# Learning from a Tyrosine: What One Hydrolase Site Asks of a Binder

An exposed tyrosine, ringed by positively charged neighbours, stands out on this target, a HAD family hydrolase from Bacteroidota. What should a small helical protein put against it? Every structure here, and every rise, fall or tie in rank, is calculated rather than measured.

Target sequence: MVISFDLDDLLIPGTKKFDTESQNLFQKITGVEKIRKGTIALFRELRERGHSIYIYTSSYRKQSSINFIFKSHGIPVDFAINRQIHNKELKERKNISSKLPSAFGIDLHIDDSDGVAIEGERFNFRIIIIKEDDCNWIKSILNKI

Starting binder: GLRGAGDGDDDEAREELRAFLLFMAEFVFEQLEDLQEMMDELRRKMEENPDLDEEEREEREEEERRNRRRFRQLQQKLQFLMKLAAA

Computed backbone of the complex, before any changes:
Amino acid sequence: MVISFDLDDLLIPGTKKFDTESQNLFQKITGVEKIRKGTIALFRELRERGHSIYIYTSSYRKQSSINFIFKSHGIPVDFAINRQIHNKELKERKNISSKLPSAFGIDLHIDDSDGVAIEGERFNFRIIIIKEDDCNWIKSILNKI
Amino acid sequence: GLRGAGDGDDDEAREELRAFLLFMAEFVFEQLEDLQEMMDELRRKMEENPDLDEEEREEREEEERRNRRRFRQLQQKLQFLMKLAAA
Repeated sequence: MVISFDLDDLLIPGTKKFDTESQNLFQKITGVEKIRKGTIALFRELRERGHSIYIYTSSYRKQSSINFIFKSHGIPVDFAINRQIHNKELKERKNISSKLPSAFGIDLHIDDSDGVAIEGERFNFRIIIIKEDDCNWIKSILNKI
Repeated sequence: GLRGAGDGDDDEAREELRAFLLFMAEFVFEQLEDLQEMMDELRRKMEENPDLDEEEREEREEEERRNRRRFRQLQQKLQFLMKLAAA
């Protein structure tokens, strides 16, 4: 499957907080962004099962910046969709939904936003909602694939 | 190790440390440049689209706050690294 993940407030702490993967001294000193604890294990398991891993964010973060975050943690992603790419691909349809995973060949999207879950029902794309305090989020994902 | 036993080696080690600190500072600076460009683009997009619905406008404003916070944090790290490299 092609499985996509939201970025901010799902995998990267922002206004929502959760435990993060440990960082080496270089990452700490240079301020490389932290990622949610369990992401490394999850992405490796998804790779082992033969899945593709995308990032799909509504932010204007550059693709290169997104790719670097995951590469620096040893878990490079296959493709990153930011708001610019979303807008360019969807054109006139860019505002019908905050995300439209089906337009990018995504089979399952993981997000923290209940609004995206409503969009999944409206536009018929499969989604799993993960909250910041969910200690079993990896298991919830792996049980559904 | 014993510092008194290798004065020439101490100067070389100090220069290697300085070079590494400057390398880290350059890395932080590149992150700041990318972030500034992203912040400028976001502002431009919001100005071009004054009729954003309330939900999307709030999301863009939150993105700006996150970017500004991260920019300040990276600035502090750069200043710290430059001070260490200058010492």

The tyrosine is the target's Tyr60, with Arg61 and Lys62 beside it. In the starting model, the binder's first helix lays Met38, Leu42 and Lys45 against it. Further along, the same helix meets a greasy patch around the target's Phe26 and Ile29. The second helix runs past the target's Asp8, Asp9 and Glu33.

## K45E/E62V

Q: On helix 1, the binder's Lys45 packs against the target's Tyr60. On helix 2, its Glu62 sits near the target's Asp9, negative beside negative. What happens when Lys45 becomes glutamate and Glu62 becomes valine?

A: The mutant ranks higher, a plain predicted gain, and becomes the current lead. Glu45 stays against Tyr60 and adds a salt bridge with the target's Arg83, while Val62 only grazes Thr15. Both changes plausibly improve the match of charges, but the pair can't divide the credit.

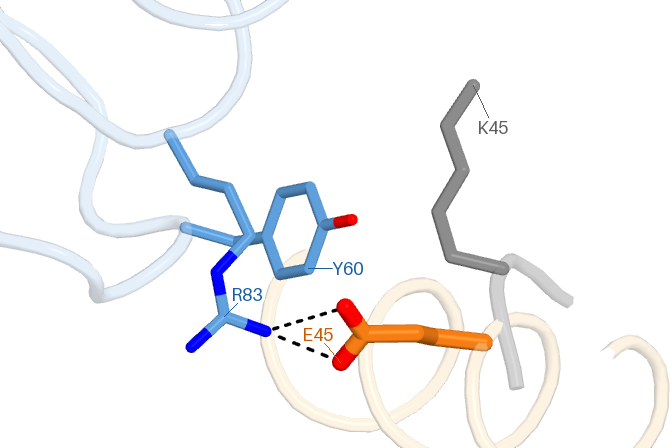
Close-up of K45E, old side chain gray and new one orange, with the target's Tyr60 and Arg83 in blue. Here and below, any dashes link polar atoms that lie close in one sampled model; the description keeps to bonds found in a majority of the models.

## R60Q/K77A

Q: Both changes fall on helix 2. The binder's Arg60 lies near the target's Arg83, a like charge. Its Lys77 hydrogen-bonds to the backbone of the target's Lys28 and packs on Gly31. Can shorter, uncharged side chains do as well?

A: This mutant ranks lower, so the current lead stays. Gln60 finds no lasting contact, and Ala77 just brushes the target's Ile29. The binder's Gln31 also trades the backbone of Thr30 for Ser65. Alanine can't make lysine's side-chain hydrogen bond, which may explain part of the loss.

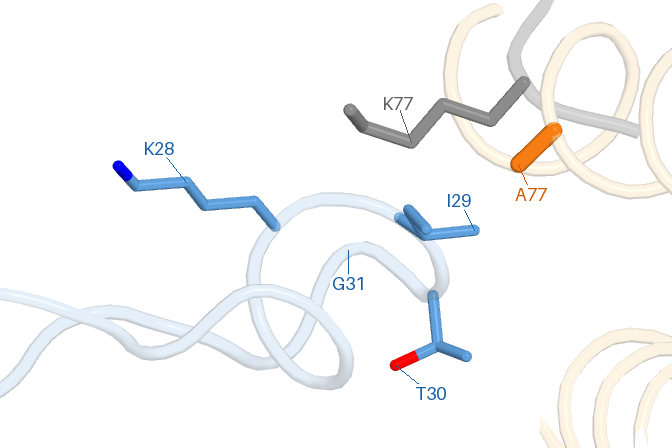
Close-up of K77A with the target's Lys28, Ile29, Thr30 and Gly31.

## Q31E/M38A

Q: On helix 1, the binder's Gln31 hydrogen-bonds to the backbone of the target's Thr30, and Met38 packs on Tyr60 and Arg61. What if the first gains a negative charge and the second shrinks to alanine?

A: A large predicted gain makes this mutant the current lead. Glu31 hydrogen-bonds to the target's Ser65, and Ala38 still rests on Tyr60. Nearby, the binder's Asp34 gives up its salt bridge with Lys62 and hydrogen-bonds to Ser64, while Lys77 adds packing on Thr30. A smaller residue 38 may let the helix settle better, though the two changes are never separated.

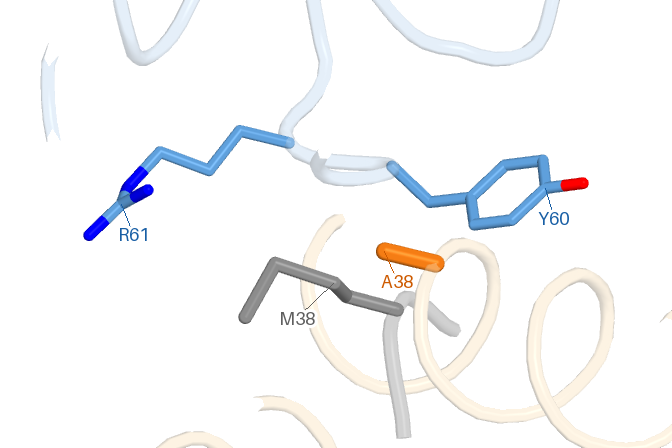
Close-up of M38A with the target's Tyr60 and Arg61.

## A38V/L81G

Q: The binder's Ala38, on helix 1, packs on the target's Tyr60. Its Leu81, late in helix 2, packs on Ile29. What follows if the first grows to valine and the second loses its side chain?

A: The mutant falls far down the ranking and is set aside. Val38 touches both Tyr60 and Lys62, but Gly81 holds nothing. Elsewhere the binder's Phe27 loses Val32, and Asp34 loses Ser64. Glycine removes a greasy contact and tends to loosen helices, a likely contributor, though valine's share is unknown.

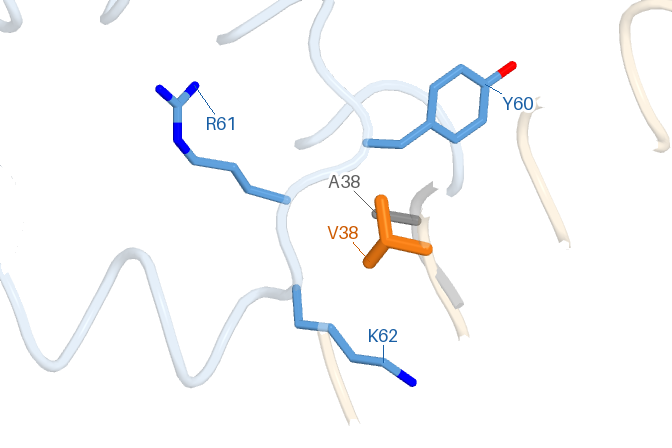
Close-up of A38V with the target's Tyr60, Arg61 and Lys62.

## A38E/E41Q

Q: Ala38 and Glu41 of the binder, neighbours on helix 1, both pack on the target's Tyr60. Would a glutamate at 38, close to Arg61, and a neutral glutamine at 41 serve better?

A: No: a predicted loss, and the current lead holds. Glu38 does reach Tyr60 and Arg61, and Gln41 keeps Tyr60. Yet the binder's Asp34 loses its bond to Ser64, and Glu63 loses the backbone of Tyr60. Perhaps the added bulk at 38 costs more than its favourable charge returns.

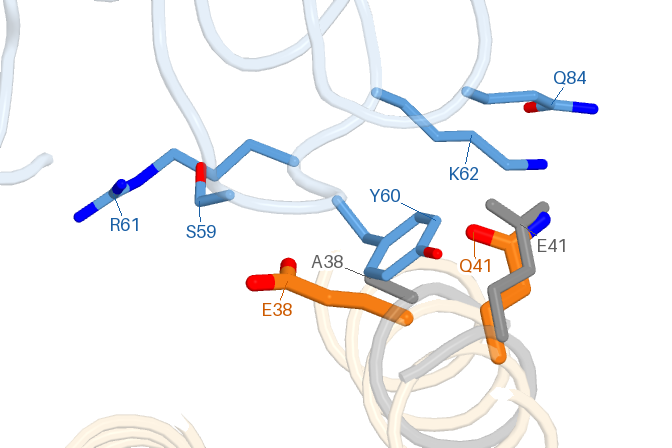
Close-up of A38E and E41Q with the target's Ser59, Tyr60, Arg61, Lys62 and Gln84.

## D34S/R66K

Q: On helix 1, the binder's Asp34 packs on the target's Lys62 and hydrogen-bonds to Ser64. On helix 2, Arg66 forms salt bridges with Asp8 and Asp9, despite the like charge of Arg61 nearby. How much do a serine and a lysine change?

A: Hardly anything; the mutant ranks level and isn't carried forward. Ser34 still packs on Lys62. Lys66 keeps the salt bridge with Asp8 and adds a hydrogen bond to the backbone of Pro13. Keeping a positive charge beside the aspartates probably helps hold the ranking steady.

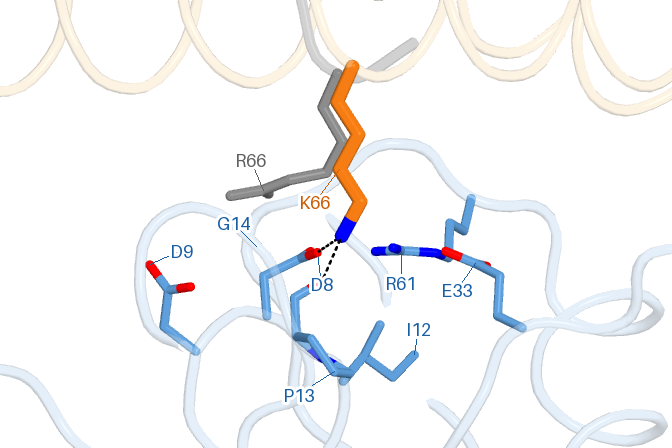
Close-up of R66K with the target's Asp8, Asp9, Ile12, Pro13, Gly14, Glu33 and Arg61.

## E37Q/E63V

Q: The binder's Glu37, on helix 1, packs on the target's Lys62 and pairs with its charge. Glu63, on helix 2, packs on Ser59 and hydrogen-bonds to the backbone of Tyr60. What if both lose their charge?

A: A large predicted loss follows, and the current lead remains. Gln37 packs on Lys62 without a salt bridge, and Val63 has no steady partner. The missing salt bridge alone is a thin explanation, since the D34S/R66K mutant loses it too and stays level. The contacts don't settle which change does the harm.

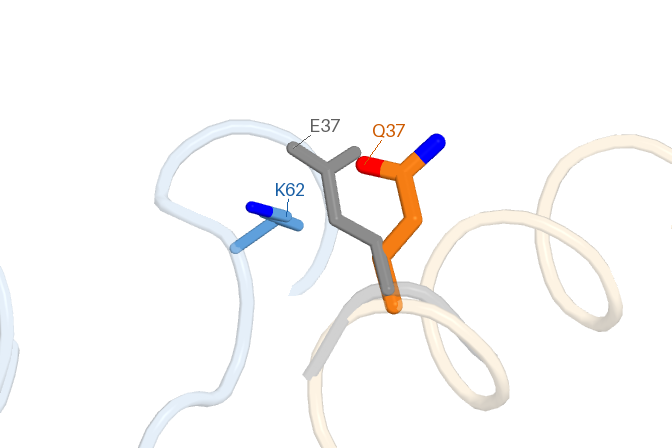
Close-up of E37Q with the target's Lys62.

## F23M/E63S

Q: Near the start of helix 1, the binder's Phe23 packs on the target's Phe26. Glu63, on helix 2, holds Ser59 and the backbone of Tyr60. Can methionine and serine stand in?

A: The ranking is essentially unchanged, so the current lead stays. Met23 makes only light contact with Phe26, Ser63 makes none that lasts, and the binder's Asp34 loses Ser64. Methionine is still greasy, which may soften the first change, but the lost contacts would not by themselves predict a tie.

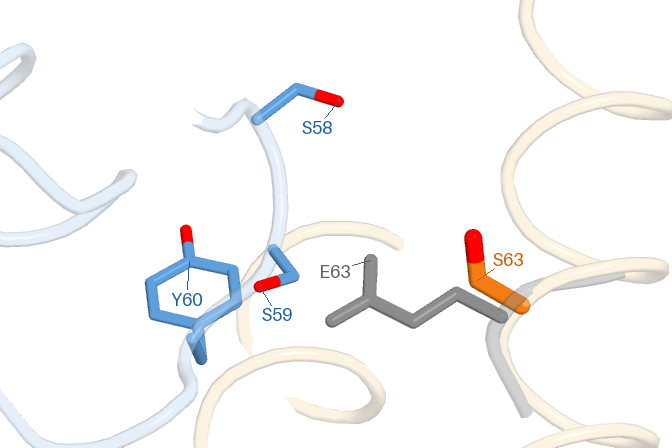
Close-up of E63S with the target's Ser58, Ser59 and Tyr60.

## E63N/R65V

Q: Glu63 again touches the target's Ser59 and the backbone of Tyr60. Its helix 2 neighbour, Arg65, has no steady contact with the target. What do asparagine and valine do here?

A: Again the mutant ranks about even, and nothing is carried forward. Neither Asn63 nor Val65 makes a lasting contact, and Asp34 again loses Ser64. Residue 65 touches nothing before or after, so a small effect there is unsurprising.

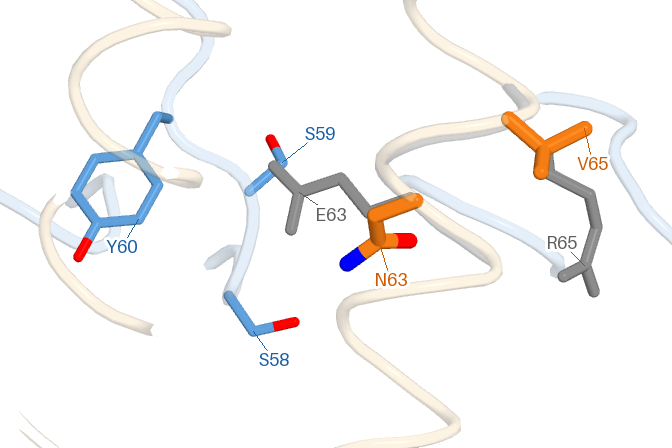
Close-up of E63N and R65V with the target's Ser58, Ser59 and Tyr60.

## F27L/E41L

Q: The binder's Phe27, on helix 1, reaches four target residues: Phe26, Thr30, Val32 and Phe68. Further along, Glu41 packs on Tyr60. What if both become leucine?

A: The two designs rank about the same, and the current lead is kept. Leu27 touches only Phe26, while Leu41 stays on Tyr60. Leucine is smaller than phenylalanine but just as much at home among greasy residues, which may limit the cost.

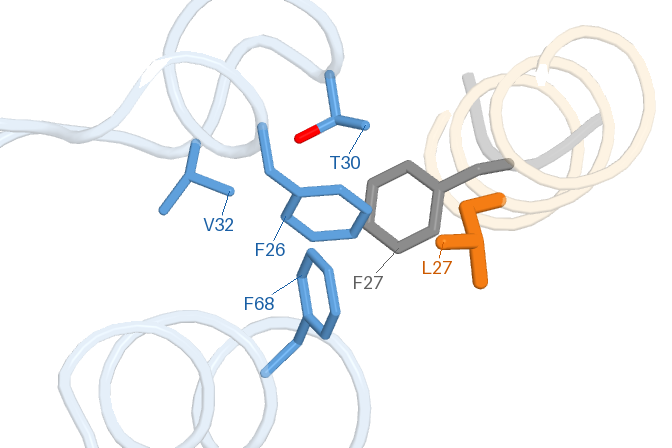
Close-up of F27L with the target's Phe26, Thr30, Val32 and Phe68.

## V28Y/E41L

Q: The binder's Val28 packs on the target's Thr30 from helix 1, and Glu41 packs on Tyr60. Does a large aromatic at 28 gain ground, with leucine again at 41?

A: It ranks far lower, and the current lead stands. Tyr28 does gain contacts, packing on Thr30 and Gly31 and hydrogen-bonding to the backbone of Thr30. Meanwhile the binder's Phe23 and Phe27 both lose Phe26, and Met24 loses Ile29. The bulky ring may displace its neighbours; E41L is less suspect, having ranked level beside F27L.

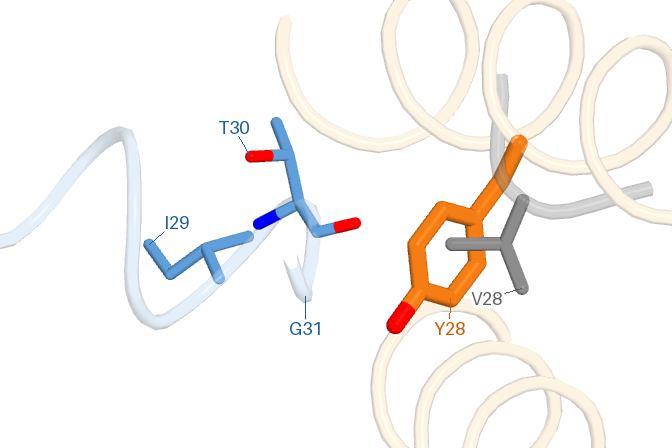
Close-up of V28Y with the target's Ile29, Thr30 and Gly31.

## A38K/L42E

Q: Ala38 and Leu42 of the binder, one helical turn apart on helix 1, both pack on the target's Tyr60. What if they become lysine and glutamate?

A: A large predicted loss. The model can't place this mutant reliably, so there are no new contacts to read, and the current lead stays. Lysine brings positive charge toward the target's Arg61 and Lys62, and glutamate replaces a greasy side chain; either could hurt.

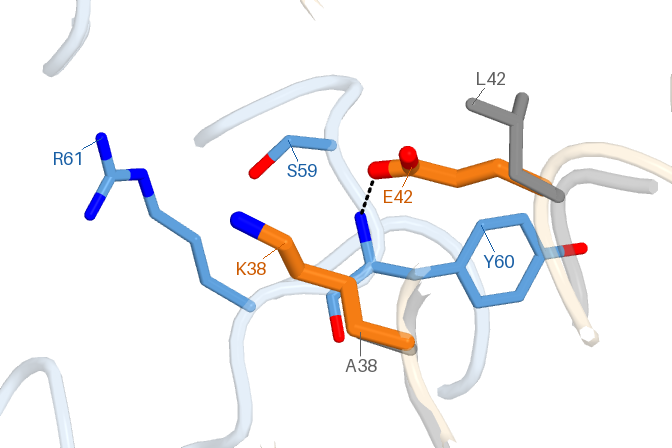
Close-up of A38K and L42E with the target's Ser59, Tyr60 and Arg61.

## E31D/E63R

Q: On helix 1, the binder's Glu31 hydrogen-bonds to the target's Ser65. On helix 2, Glu63 holds Ser59 and the backbone of Tyr60. What if the first is shortened to aspartate and the second has its charge reversed?

A: The mutant ranks far lower, again without a trustworthy placement, and is dropped. No contacts can be compared. Arginine at 63 is the more drastic change, adding positive charge to a positively charged neighbourhood, but aspartate can't be cleared.

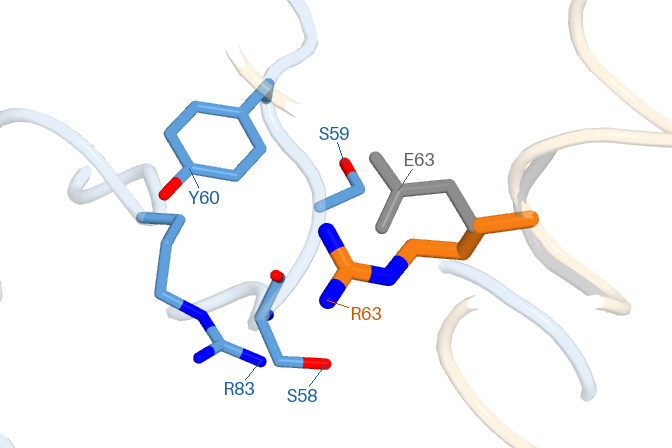
Close-up of E63R, laid onto the earlier design's pose, with the target's Ser58, Ser59, Tyr60 and Arg83.

## E41I/R70Q

Q: The binder's Glu41 packs on the target's Tyr60 from helix 1. On helix 2, Arg70 forms a salt bridge with Glu33 and hydrogen-bonds to the backbone of Gly31. Can isoleucine and glutamine replace them?

A: There is a predicted loss, and the current lead remains. Ile41 packs on Tyr60 and Gln84, but Gln70 merely skims Glu33. The binder's Glu45 also loses its salt bridge with Arg83. Neutral glutamine can't pair with Glu33's charge, a likely part of the cost.

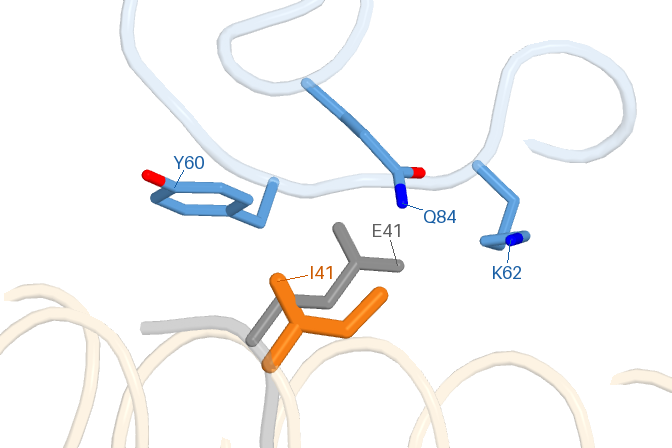
Close-up of E41I with the target's Tyr60, Lys62 and Gln84.

## F23V/L42E

Q: On helix 1, the binder's Phe23 packs on the target's Phe26, and Leu42 packs on Tyr60. What if Phe23 is cut to valine and Leu42 becomes glutamate?

A: The mutant ranks lower and goes no further. Val23 has no steady contact, while Glu42 still packs on Tyr60. The binder's Glu63 loses the backbone of Tyr60 and ends up near Asp8, a like charge. Valine may simply be too small to reach Phe26, though L42E may share the blame.

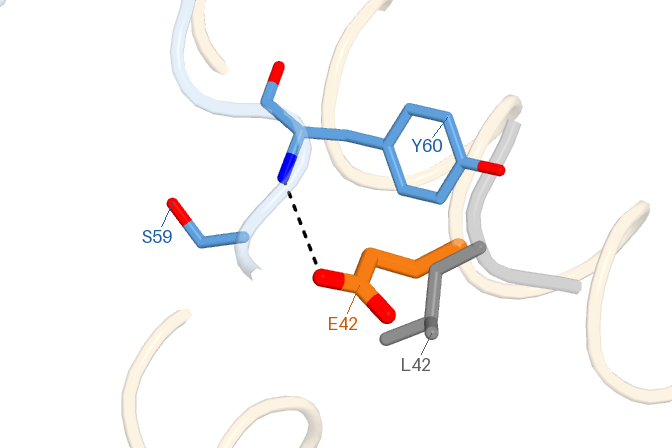
Close-up of L42E with the target's Ser59 and Tyr60.

## E45V/E63S

Q: The binder's Glu45, on helix 1, packs on and hydrogen-bonds to the target's Tyr60 and pairs with Arg83. Glu63, on helix 2, holds Ser59 and the backbone of Tyr60. What if they become valine and serine?

A: This is a predicted loss, leaving the current lead in place. Val45 keeps only the packing on Tyr60, and Ser63 has no lasting contact. Since E63S ranks level beside F23M, suspicion leans toward valine, which can neither pair with Arg83 nor hydrogen-bond through its side chain.

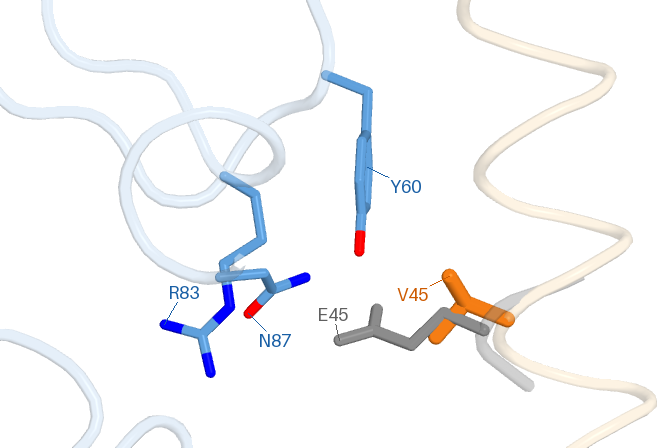
Close-up of E45V with the target's Tyr60, Arg83 and Asn87.

## M24Y/K77P

Q: On helix 1, the binder's Met24 packs on the target's Phe26, Ile29 and Thr30. On helix 2, Lys77 hydrogen-bonds to the backbone of Lys28 and packs on Thr30 and Gly31. What do tyrosine and proline bring?

A: They bring a large predicted loss, and the current lead holds. Tyr24 keeps Ile29 and Thr30 but loses Phe26, and Pro77 touches nothing steadily. The binder's Leu81, further down helix 2, also loses Ile29. Proline usually disrupts a helix, so it is a strong suspect, though not an isolated one.

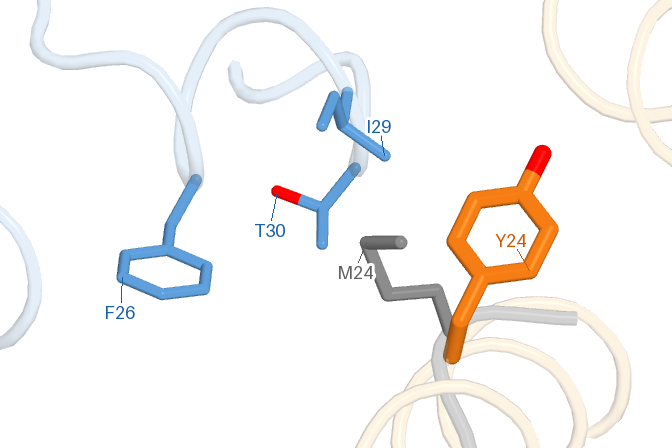
Close-up of M24Y with the target's Phe26, Ile29 and Thr30.

## L42M/E45Q

Q: Leu42 and Glu45 of the binder both pack on the target's Tyr60 from helix 1, and Glu45 also hydrogen-bonds to it and pairs with Arg83. Are methionine and glutamine close enough substitutes?

A: Close enough to rank level, but not to replace the current lead. Met42 and Gln45 both stay on Tyr60, though the hydrogen bond and salt bridge of residue 45 disappear. Greasy replaces greasy and polar replaces polar, which may be why little changes.

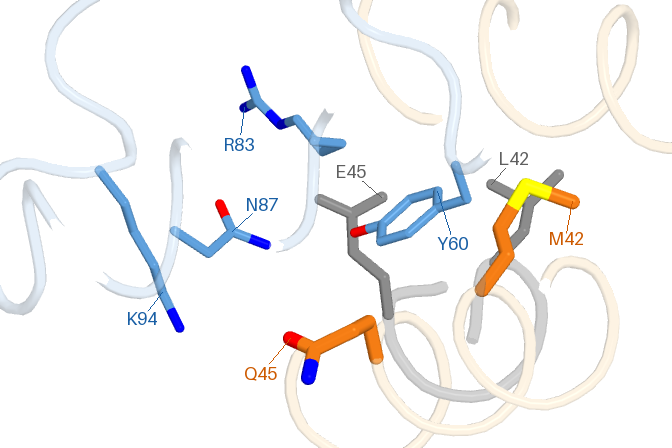
Close-up of E45Q and L42M with the target's Tyr60, Arg83, Asn87 and Lys94.

## The design that stands

The overall best is the Q31E/M38A mutant, which also carries K45E/E62V. It ranks far higher than the starting design, a large predicted gain.

Final binder: GLRGAGDGDDDEAREELRAFLLFMAEFVFEELEDLQEAMDELRREMEENPDLDEEEREEREVEERRNRRRFRQLQQKLQFLMKLAAA

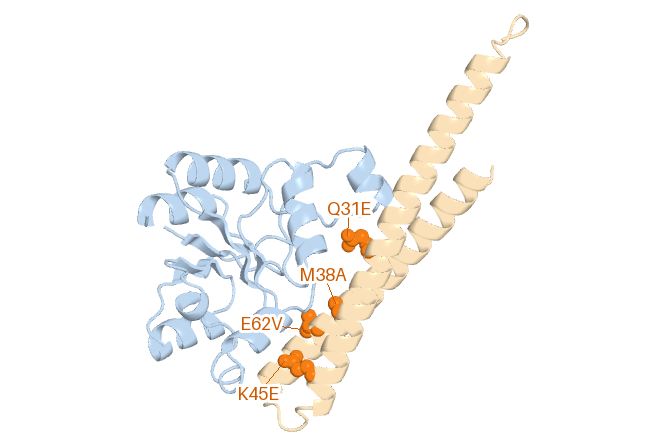
The whole final complex, target pale blue and binder pale orange, with the side chains that differ from the start as orange spheres.

## What this target wants from a binder

Around the target's Tyr60, the predictions favor a small residue at binder position 38: alanine is in the best design, and valine, glutamate and lysine all appear in mutants that rank lower. Position 42 suits a greasy side chain such as leucine or methionine. Position 45 seems to want a polar one: glutamate leads, glutamine ranks level, and valine appears in a loss.

At the greasy patch, positions 23 and 27 favor sizeable hydrophobic side chains. Phenylalanine leads at both, with methionine tolerated at 23 and leucine at 27. Valine at 28, methionine at 24 and leucine at 81 are worth keeping, since the replacements tried there all come with large losses, always in company with a second change.

On helix 2, positive charge suits positions 66 and 70, facing the target's Asp8 and Glu33. Lysine at 77 looks valuable, and proline there is best avoided. Position 63 tolerates serine or asparagine in some pairings, while valine and arginine appear only in large losses. Glutamate at 31 belongs to the best design, but its own share of the gain is unresolved.

The broader lesson is that new contacts alone don't guarantee a better rank. The predictions favor matching charge and size while leaving neighbouring contacts undisturbed.